A nanobody against a bacterial RelE/ParE family toxin

The surface covered in this case lies near the amino terminus of a bacterial RelE/ParE family toxin, part of a type II toxin-antitoxin system. Helices and a strand form the site, which mixes hydrophobic side chains with polar and charged ones.

The target sequence is: MPKLEFTNAALRDYKKLASAMIDRINRSIDGLETNPLPPGHRKFTAEETLYRVRVGDYRIIYDYHDGSDTLTVTRIRHRREVYR

The starting nanobody, of 125 residues, is: QVQLVESGGGSVQAGGSLRLSCAASGSTSRIKAIGWFRQAPGKEREGVAALQIIFEKPYYADSVKGRFTVSLDNAKNTVYLQMNSLKPEDTALYYCAAALSFYFTWDKPGDYDYWGQGTQVTVSA

Predicted structure:
Amino acid sequence: MPKLEFTNAALRDYKKLASAMIDRINRSIDGLETNPLPPGHRKFTAEETLYRVRVGDYRIIYDYHDGSDTLTVTRIRHRREVYR
Amino acid sequence: QVQLVESGGGSVQAGGSLRLSCAASGSTSRIKAIGWFRQAPGKEREGVAALQIIFEKPYYADSVKGRFTVSLDNAKNTVYLQMNSLKPEDTALYYCAAALSFYFTWDKPGDYDYWGQGTQVTVSA
């Protein structure tokens, strides 16, 4: 299982979550610790290690190298904020 | 493995203060939350307070809100429970516990994976 790390931006994003989403986001984060490349993950490019998974209207954006000991959550953004 | 050691218990008169410590060792990077529980003789173990470590989110039982405060010293891997305005009904054996999951119910003992041995708090009238 990789070590979970969070950027300061991700910590700030988490504190802004709607209360209704907190449990679902927490469950998704636990899932990434167990399986870093779950069904529904998306990769930006073949050479990028940046991935995202969807949790309702939010996306968890993370940096992961396959077989790495570390998974870094970089953002937890509402889908409309990701495109700004 | 995670190991938890409580300290700071003791006897105090009503209105007094104590600070409990929960020192964690071992695989501490896996700890997502520390919870404080208490058990008085003849009663069920109950949740008192908890702190989600990474997101720094505290939880408190209604009976202790405004009197107890959880805090974290990351450098020492230690969570504190500051207990102010103590009452005789706060008399109990206090335990700390560690949860390895972000998804947990803060006052449910079954959601915690590791437990300390407990420290006695006695509050006399």

Numbering runs sequentially along each chain and follows no antibody scheme. All structures and effects on binding are computational predictions, and none is measured. Each mutant is made from the current lead, initially the starting nanobody, and its mutations carry forward only if it takes the lead.

The first mutant changes binder lysine 32 to glutamate in CDR1. The starting design has no reliable placement on the toxin, so the lysine has no assignable partner. Next to the current lead, the variant is predicted to bind worse. It too lacks a dependable pose, and contacts cannot explain the loss.

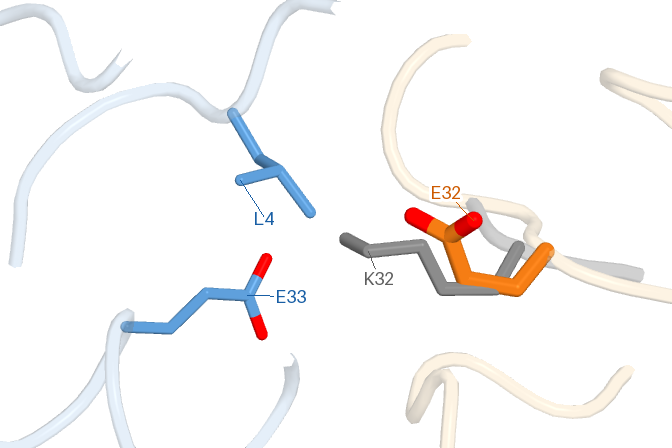
Lysine 32 to glutamate, with the old side chain in gray, the new one in orange, and target Leu4 and Glu33 in blue. The close-ups each come from a single predicted structure, whose polar contacts are dashed; the text follows the consensus of the predictions, so the two can differ.

The next mutant pairs phenylalanine 55 to tyrosine in CDR2 with phenylalanine 102 to lysine in CDR3, again with no known contacts. Introducing them decreases predicted affinity. The placement stays uncertain, and neither mutation can be singled out.

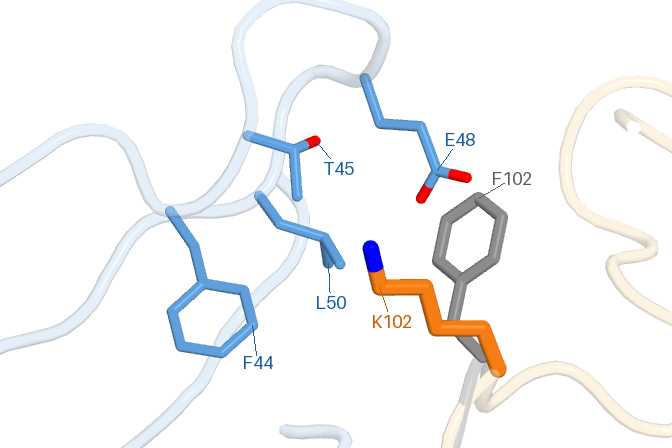
Phenylalanine 102 to lysine, with the old binder laid onto the new pose, beside target Phe44, Thr45, Glu48 and Leu50.

Serine 101 to arginine alters another CDR3 residue without a defined partner. Computed affinity rises, and this mutant becomes the current lead. The nanobody now adopts a credible pose, with its Arg101 against target Asp30. A long, positive side chain plausibly suits this acidic spot, although the modelled contact is packing rather than a salt bridge.

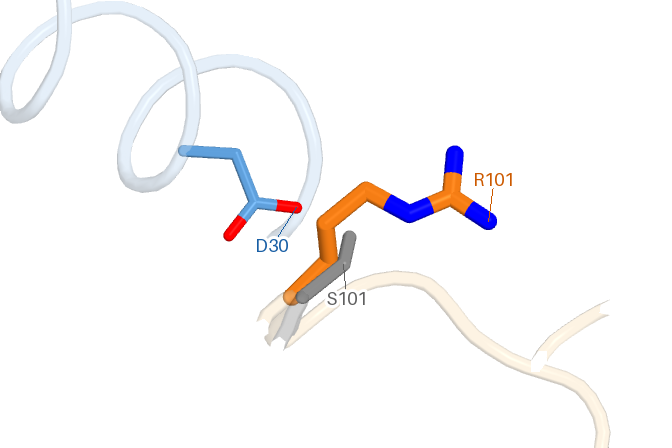
Serine 101 to arginine, with target Asp30.

Isoleucine 54 to valine trims a CDR2 residue that rests on target Phe6. The change boosts predicted binding and is carried forward. Valine keeps the same partner with one carbon fewer. It may fit more comfortably against the ring, but the contacts alone do not explain the gain.

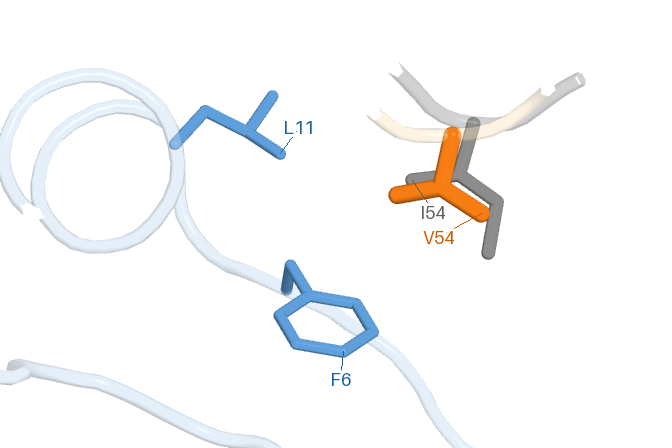
Isoleucine 54 to valine, with target Phe6 and Leu11.

Arginine 30 to lysine in CDR1 comes with leucine 100 to isoleucine in CDR3. The old residues only graze target Met1 and Glu33, respectively. This variant is expected to bind worse than the current lead. Binder Lys30 has no lasting contact, while Ile100 still grazes target Glu33. Such marginal differences leave the cause unclear.

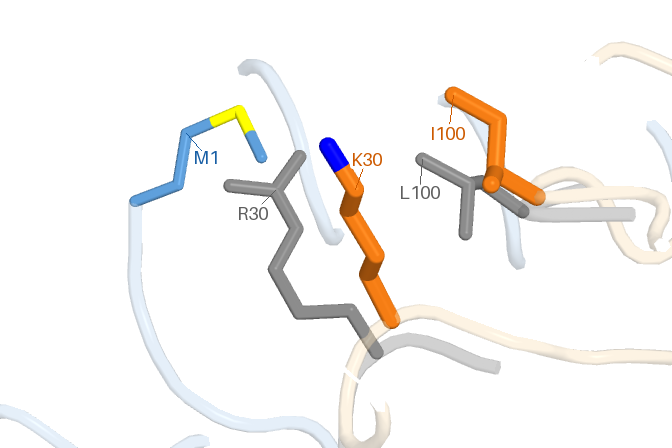
Arginine 30 to lysine and leucine 100 to isoleucine, with target Met1.

Phenylalanine 55 to isoleucine is combined with tyrosine 103 to arginine in CDR3. The phenylalanine lies against target Phe6, Leu11 and Tyr14. The tyrosine covers target Asp23, Asn26 and Arg27, with a hydrogen bond to Arg27 and a backbone hydrogen bond to Asp30. Introducing the pair lowers predicted affinity. Both positions keep their packing partners, and the new arginine forms a salt bridge with target Asp23, but its charge sits close to target Arg27. Elsewhere the binder gains packing on target Leu4 and Tyr14 and loses contacts with Asn26 and Asp30. Repulsion and rearrangement may outweigh the salt bridge, though the isoleucine could also be responsible.

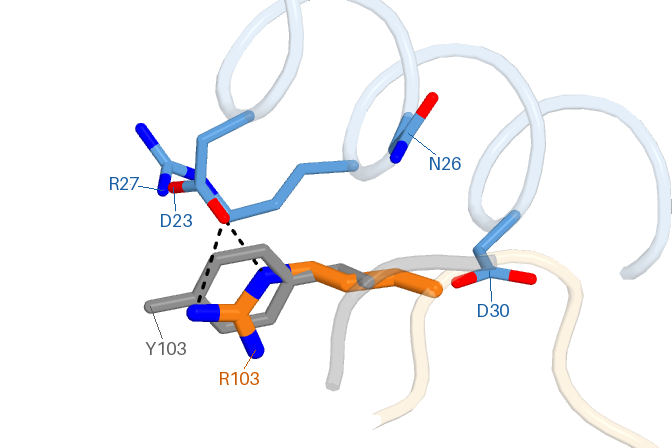
Tyrosine 103 to arginine, with target Asp23, Asn26, Arg27 and Asp30.

In CDR2, glutamine 52 to glutamate accompanies valine 54 to isoleucine. The glutamine brushes target Tyr14 and Asn26, and the valine meets target Phe6. Computed affinity falls steeply, and the pose is no longer reliable. An earlier lead held its pose with isoleucine at 54, so the new negative charge at 52 is the likelier cause.

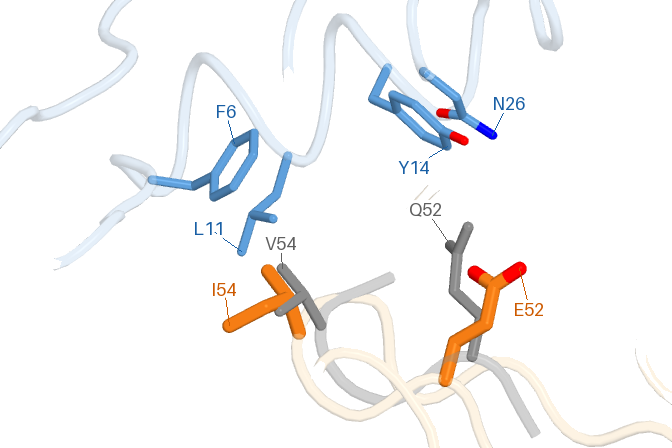
Glutamine 52 to glutamate and valine 54 to isoleucine, with target Phe6, Leu11, Tyr14 and Asn26.

Lysine 32 to phenylalanine replaces a residue that now forms a salt bridge with target Glu33. Swapped into the current lead, it severely impairs predicted binding. No convincing placement remains, which suggests that the charge pair helps to position the nanobody.

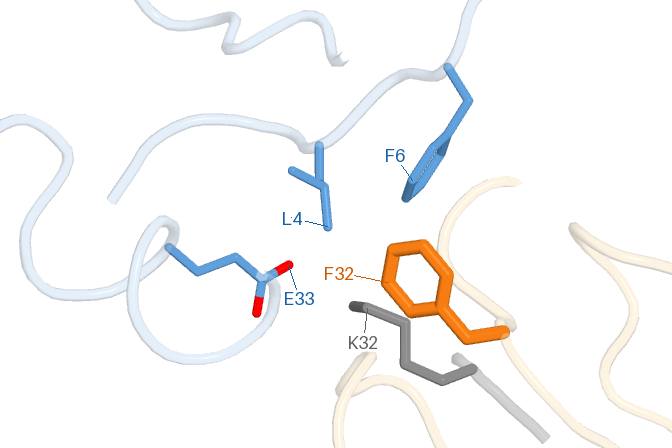
Lysine 32 to phenylalanine, with target Leu4, Phe6 and Glu33.

Tyrosine 103 to leucine exchanges the ring lying over target Asp23, Asn26 and Arg27 for a branched side chain. The variant is predicted to bind about as well as the current lead and is not kept. Leucine retains that packing and the backbone hydrogen bond to target Asp30. The lost hydrogen bond to target Arg27 apparently contributes little.

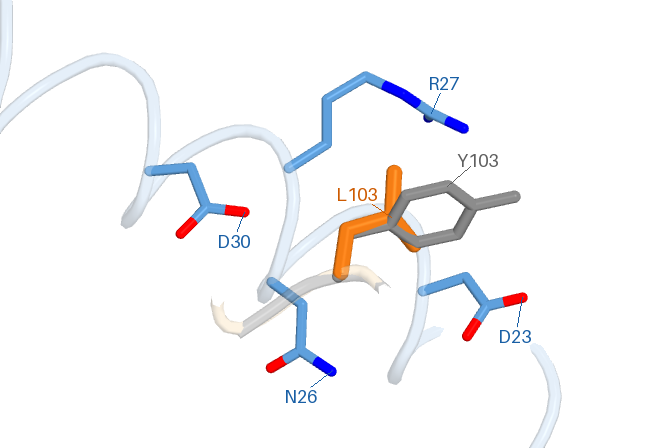
Tyrosine 103 to leucine, with target Asp23, Asn26, Arg27 and Asp30.

Glutamine 52 to leucine is paired with lysine 57 to arginine, also in CDR2. The glutamine lightly touches target Tyr14 and Asn26, and the lysine just reaches target Ile22. Introducing both increases predicted affinity, making this the current lead. Binder Leu52 keeps the same faint contacts, while Arg57 settles against target Ile22. Closer packing or lower polarity at 52 could account for the gain, but the two effects are not separated.

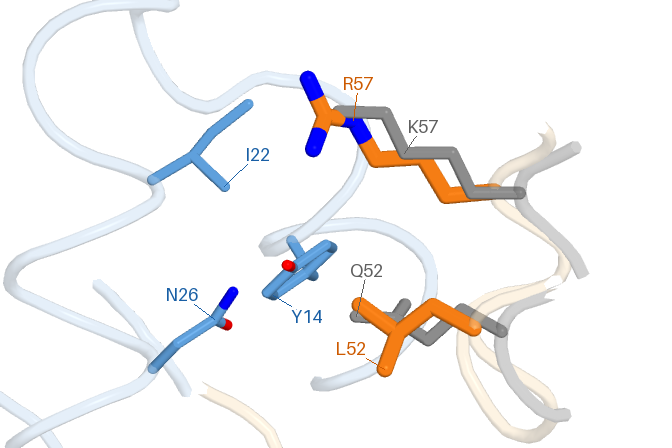
Glutamine 52 to leucine and lysine 57 to arginine, with target Tyr14, Ile22 and Asn26.

Phenylalanine 55 to glutamine comes with arginine 57 to phenylalanine. Binder Phe55 now contacts target Ile29 as well as Phe6, Leu11 and Tyr14, and the arginine leans on target Ile22. Expected affinity falls sharply, and the binder has no trustworthy pose. A polar amide probably suits that hydrophobic cluster poorly, although the mutation at 57 may contribute.

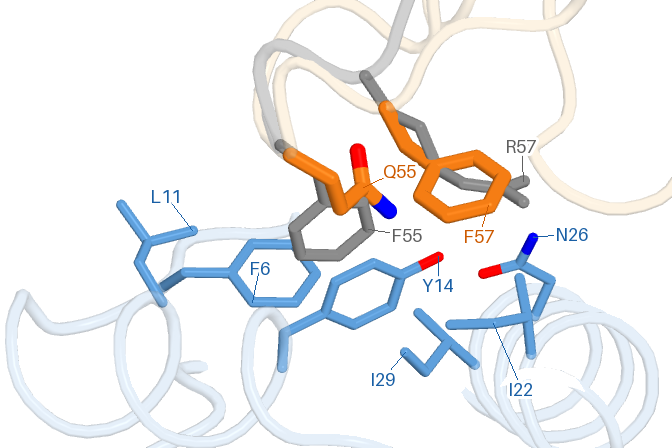
Phenylalanine 55 to glutamine and arginine 57 to phenylalanine, with target Phe6, Leu11, Tyr14, Ile22 and Ile29.

Threonine 105 to serine affects a CDR3 residue with no persistent target contact. The change scarcely alters predicted binding, and the current lead stands. Serine finds no partner either, as befits a position outside the interface.

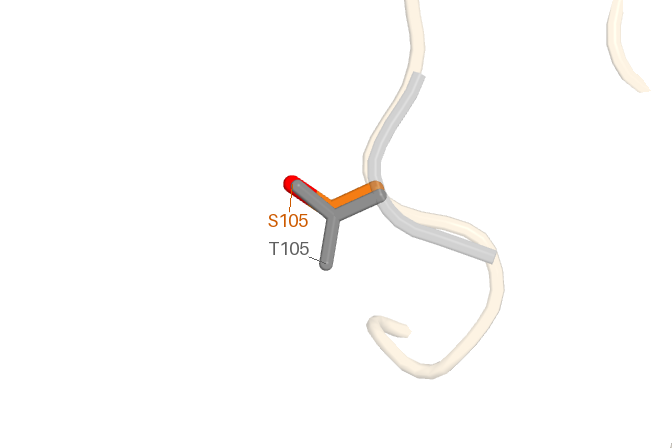
Threonine 105 to serine, with no target residue near enough to draw.

Leucine 100 to phenylalanine enlarges a residue that skims target Glu33. The variant is modelled to bind about equally well and is not retained. The ring makes no steady contact, so its extra surface seems to go unused.

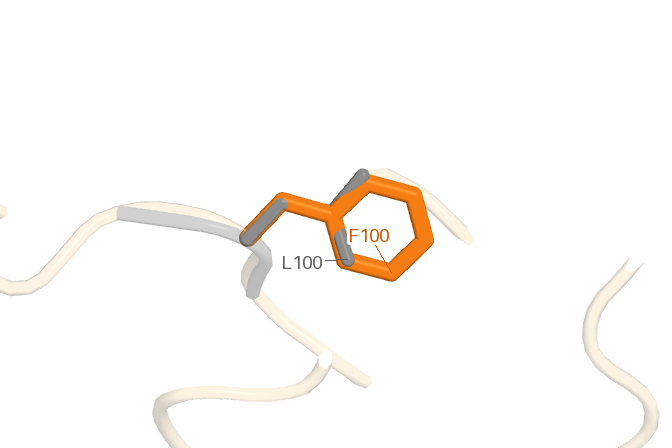
Leucine 100 to phenylalanine, with no target residue close enough to show.

Lysine 32 to tyrosine revisits the salt bridge partner of target Glu33. Introducing it greatly decreases computed affinity, and the placement becomes uncertain. A hydroxyl group seems no substitute for the positive charge, which all three replacements at this position lack.

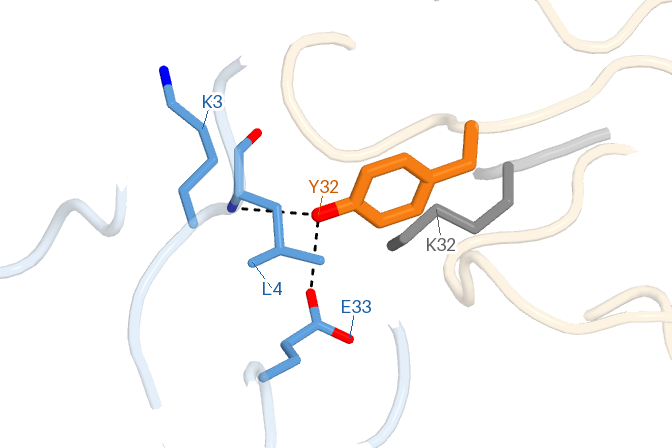
Lysine 32 to tyrosine, with target Lys3, Leu4 and Glu33.

Phenylalanine 102 to asparagine changes a residue that contacts target Leu4, Phe6, Asn26, Ile29 and Asp30, with backbone hydrogen bonds to Asn26 and Asp30. Predicted affinity falls far below that of the current lead. Asparagine keeps the backbone bonds and adds a hydrogen bond to target Asp30, but packs only against Asn26. The pose shifts, and binder Arg101 leaves target Asp30. The added polar bond apparently cannot repay the lost hydrophobic contact.

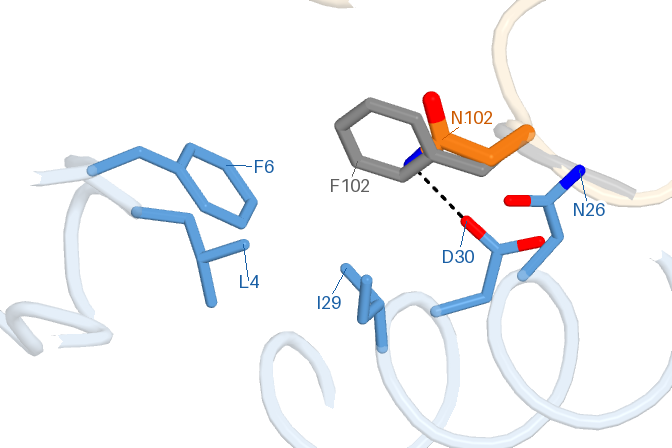
Phenylalanine 102 to asparagine, with target Leu4, Phe6, Asn26, Ile29 and Asp30.

Phenylalanine 55 to tyrosine, now alone, adds a hydroxyl to the ring among target Phe6, Leu11, Tyr14 and Ile29. The change strongly impairs modelled binding. Tyrosine loses target Ile29 while keeping the other partners, perhaps because the cluster has little room for a polar tip.

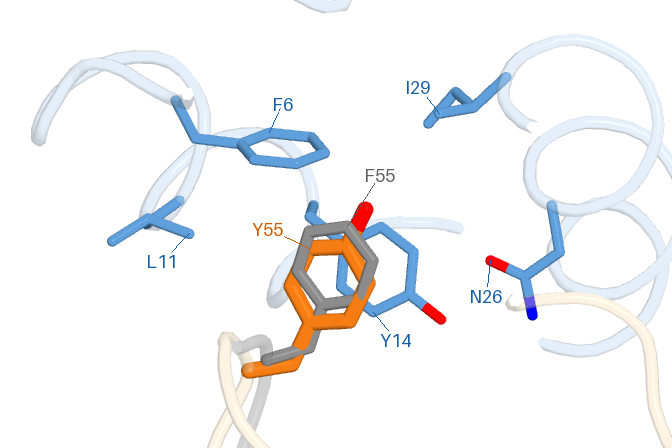
Phenylalanine 55 to tyrosine, with target Phe6, Leu11, Tyr14, Asn26 and Ile29.

Tyrosine 103 to phenylalanine removes the hydroxyl from a residue hydrogen bonded to target Arg27. The variant is predicted to bind about as well as the current lead, which stays. That bond disappears, while the packing and the backbone bond to target Asp30 persist. As with leucine, these seem to be what matters here.

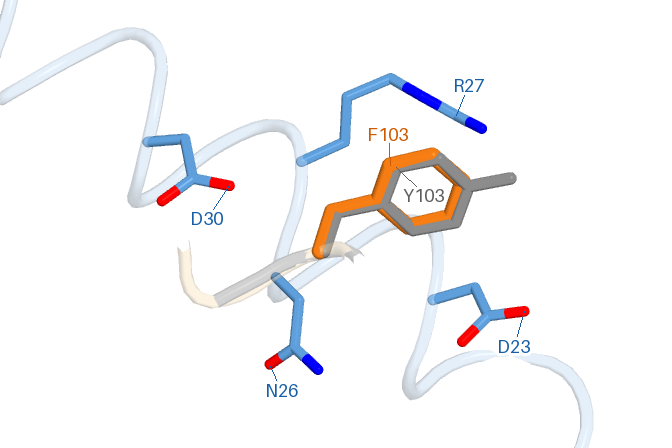
Tyrosine 103 to phenylalanine, with target Asp23, Asn26, Arg27 and Asp30.

Phenylalanine 55 to isoleucine, on its own, replaces the ring touching target Phe6, Leu11, Tyr14 and Ile29. Introducing it greatly reduces predicted affinity. Isoleucine reaches only target Leu11 and Tyr14. Binder Arg57 also loses its packing on target Ile22, as does binder Phe102 on target Asp30. Hydrophobicity alone appears insufficient without the ring's reach and shape.

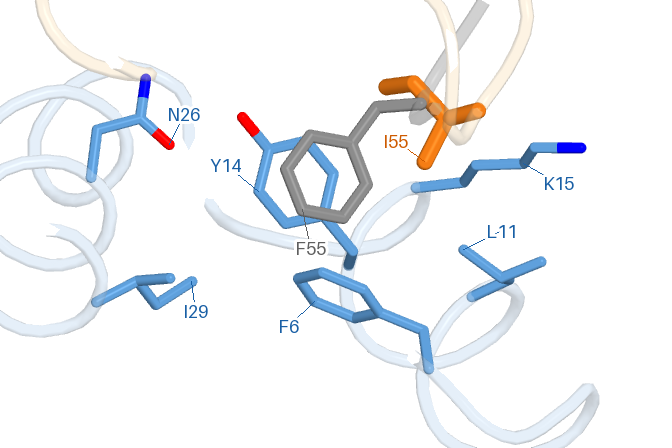
Phenylalanine 55 to isoleucine, with target Phe6, Leu11, Tyr14 and Ile29.

The best design overall carries serine 101 to arginine, isoleucine 54 to valine, glutamine 52 to leucine and lysine 57 to arginine. It is predicted to bind far better than the start, though confidence in its modelled interface is moderate.

Its sequence is: QVQLVESGGGSVQAGGSLRLSCAASGSTSRIKAIGWFRQAPGKEREGVAALLIVFERPYYADSVKGRFTVSLDNAKNTVYLQMNSLKPEDTALYYCAAALRFYFTWDKPGDYDYWGQGTQVTVSA

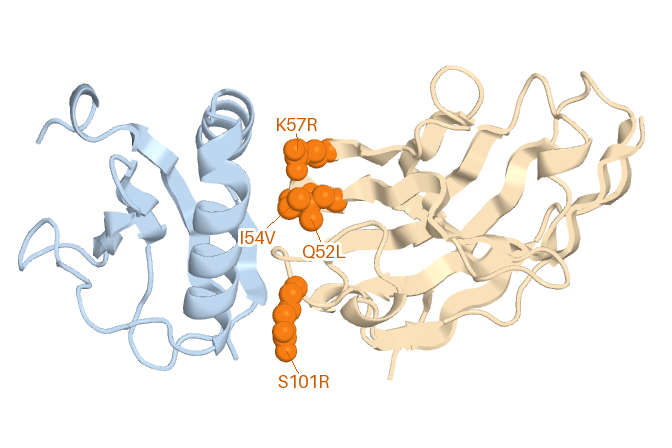
The final complex, with the target in pale blue, the binder in pale orange and side chains that differ from the start as orange spheres.

The predictions favor a binder that sets two phenylalanines on the toxin's hydrophobic surface: Phe55 against target Phe6, Leu11, Tyr14 and Ile29, and Phe102 against target Leu4, Phe6 and Ile29. Around them, they favor positive side chains facing acidic ones, with binder Lys32 at target Glu33 and binder Arg101 at target Asp30. Valine is preferred to isoleucine at binder position 54, and Leu52 with Arg57 is favored as a pair. Binder position 103 accepts tyrosine, phenylalanine or leucine, each preserving the packing and backbone hydrogen bond, while positions 100 and 105 offer little in the variants tried. The predictions disfavor a smaller or more polar residue at 55 or 102 and the loss of the positive charge at 32. Less directly, they also argue against a negative charge at 52 and a positive one at 103, beside target Arg27.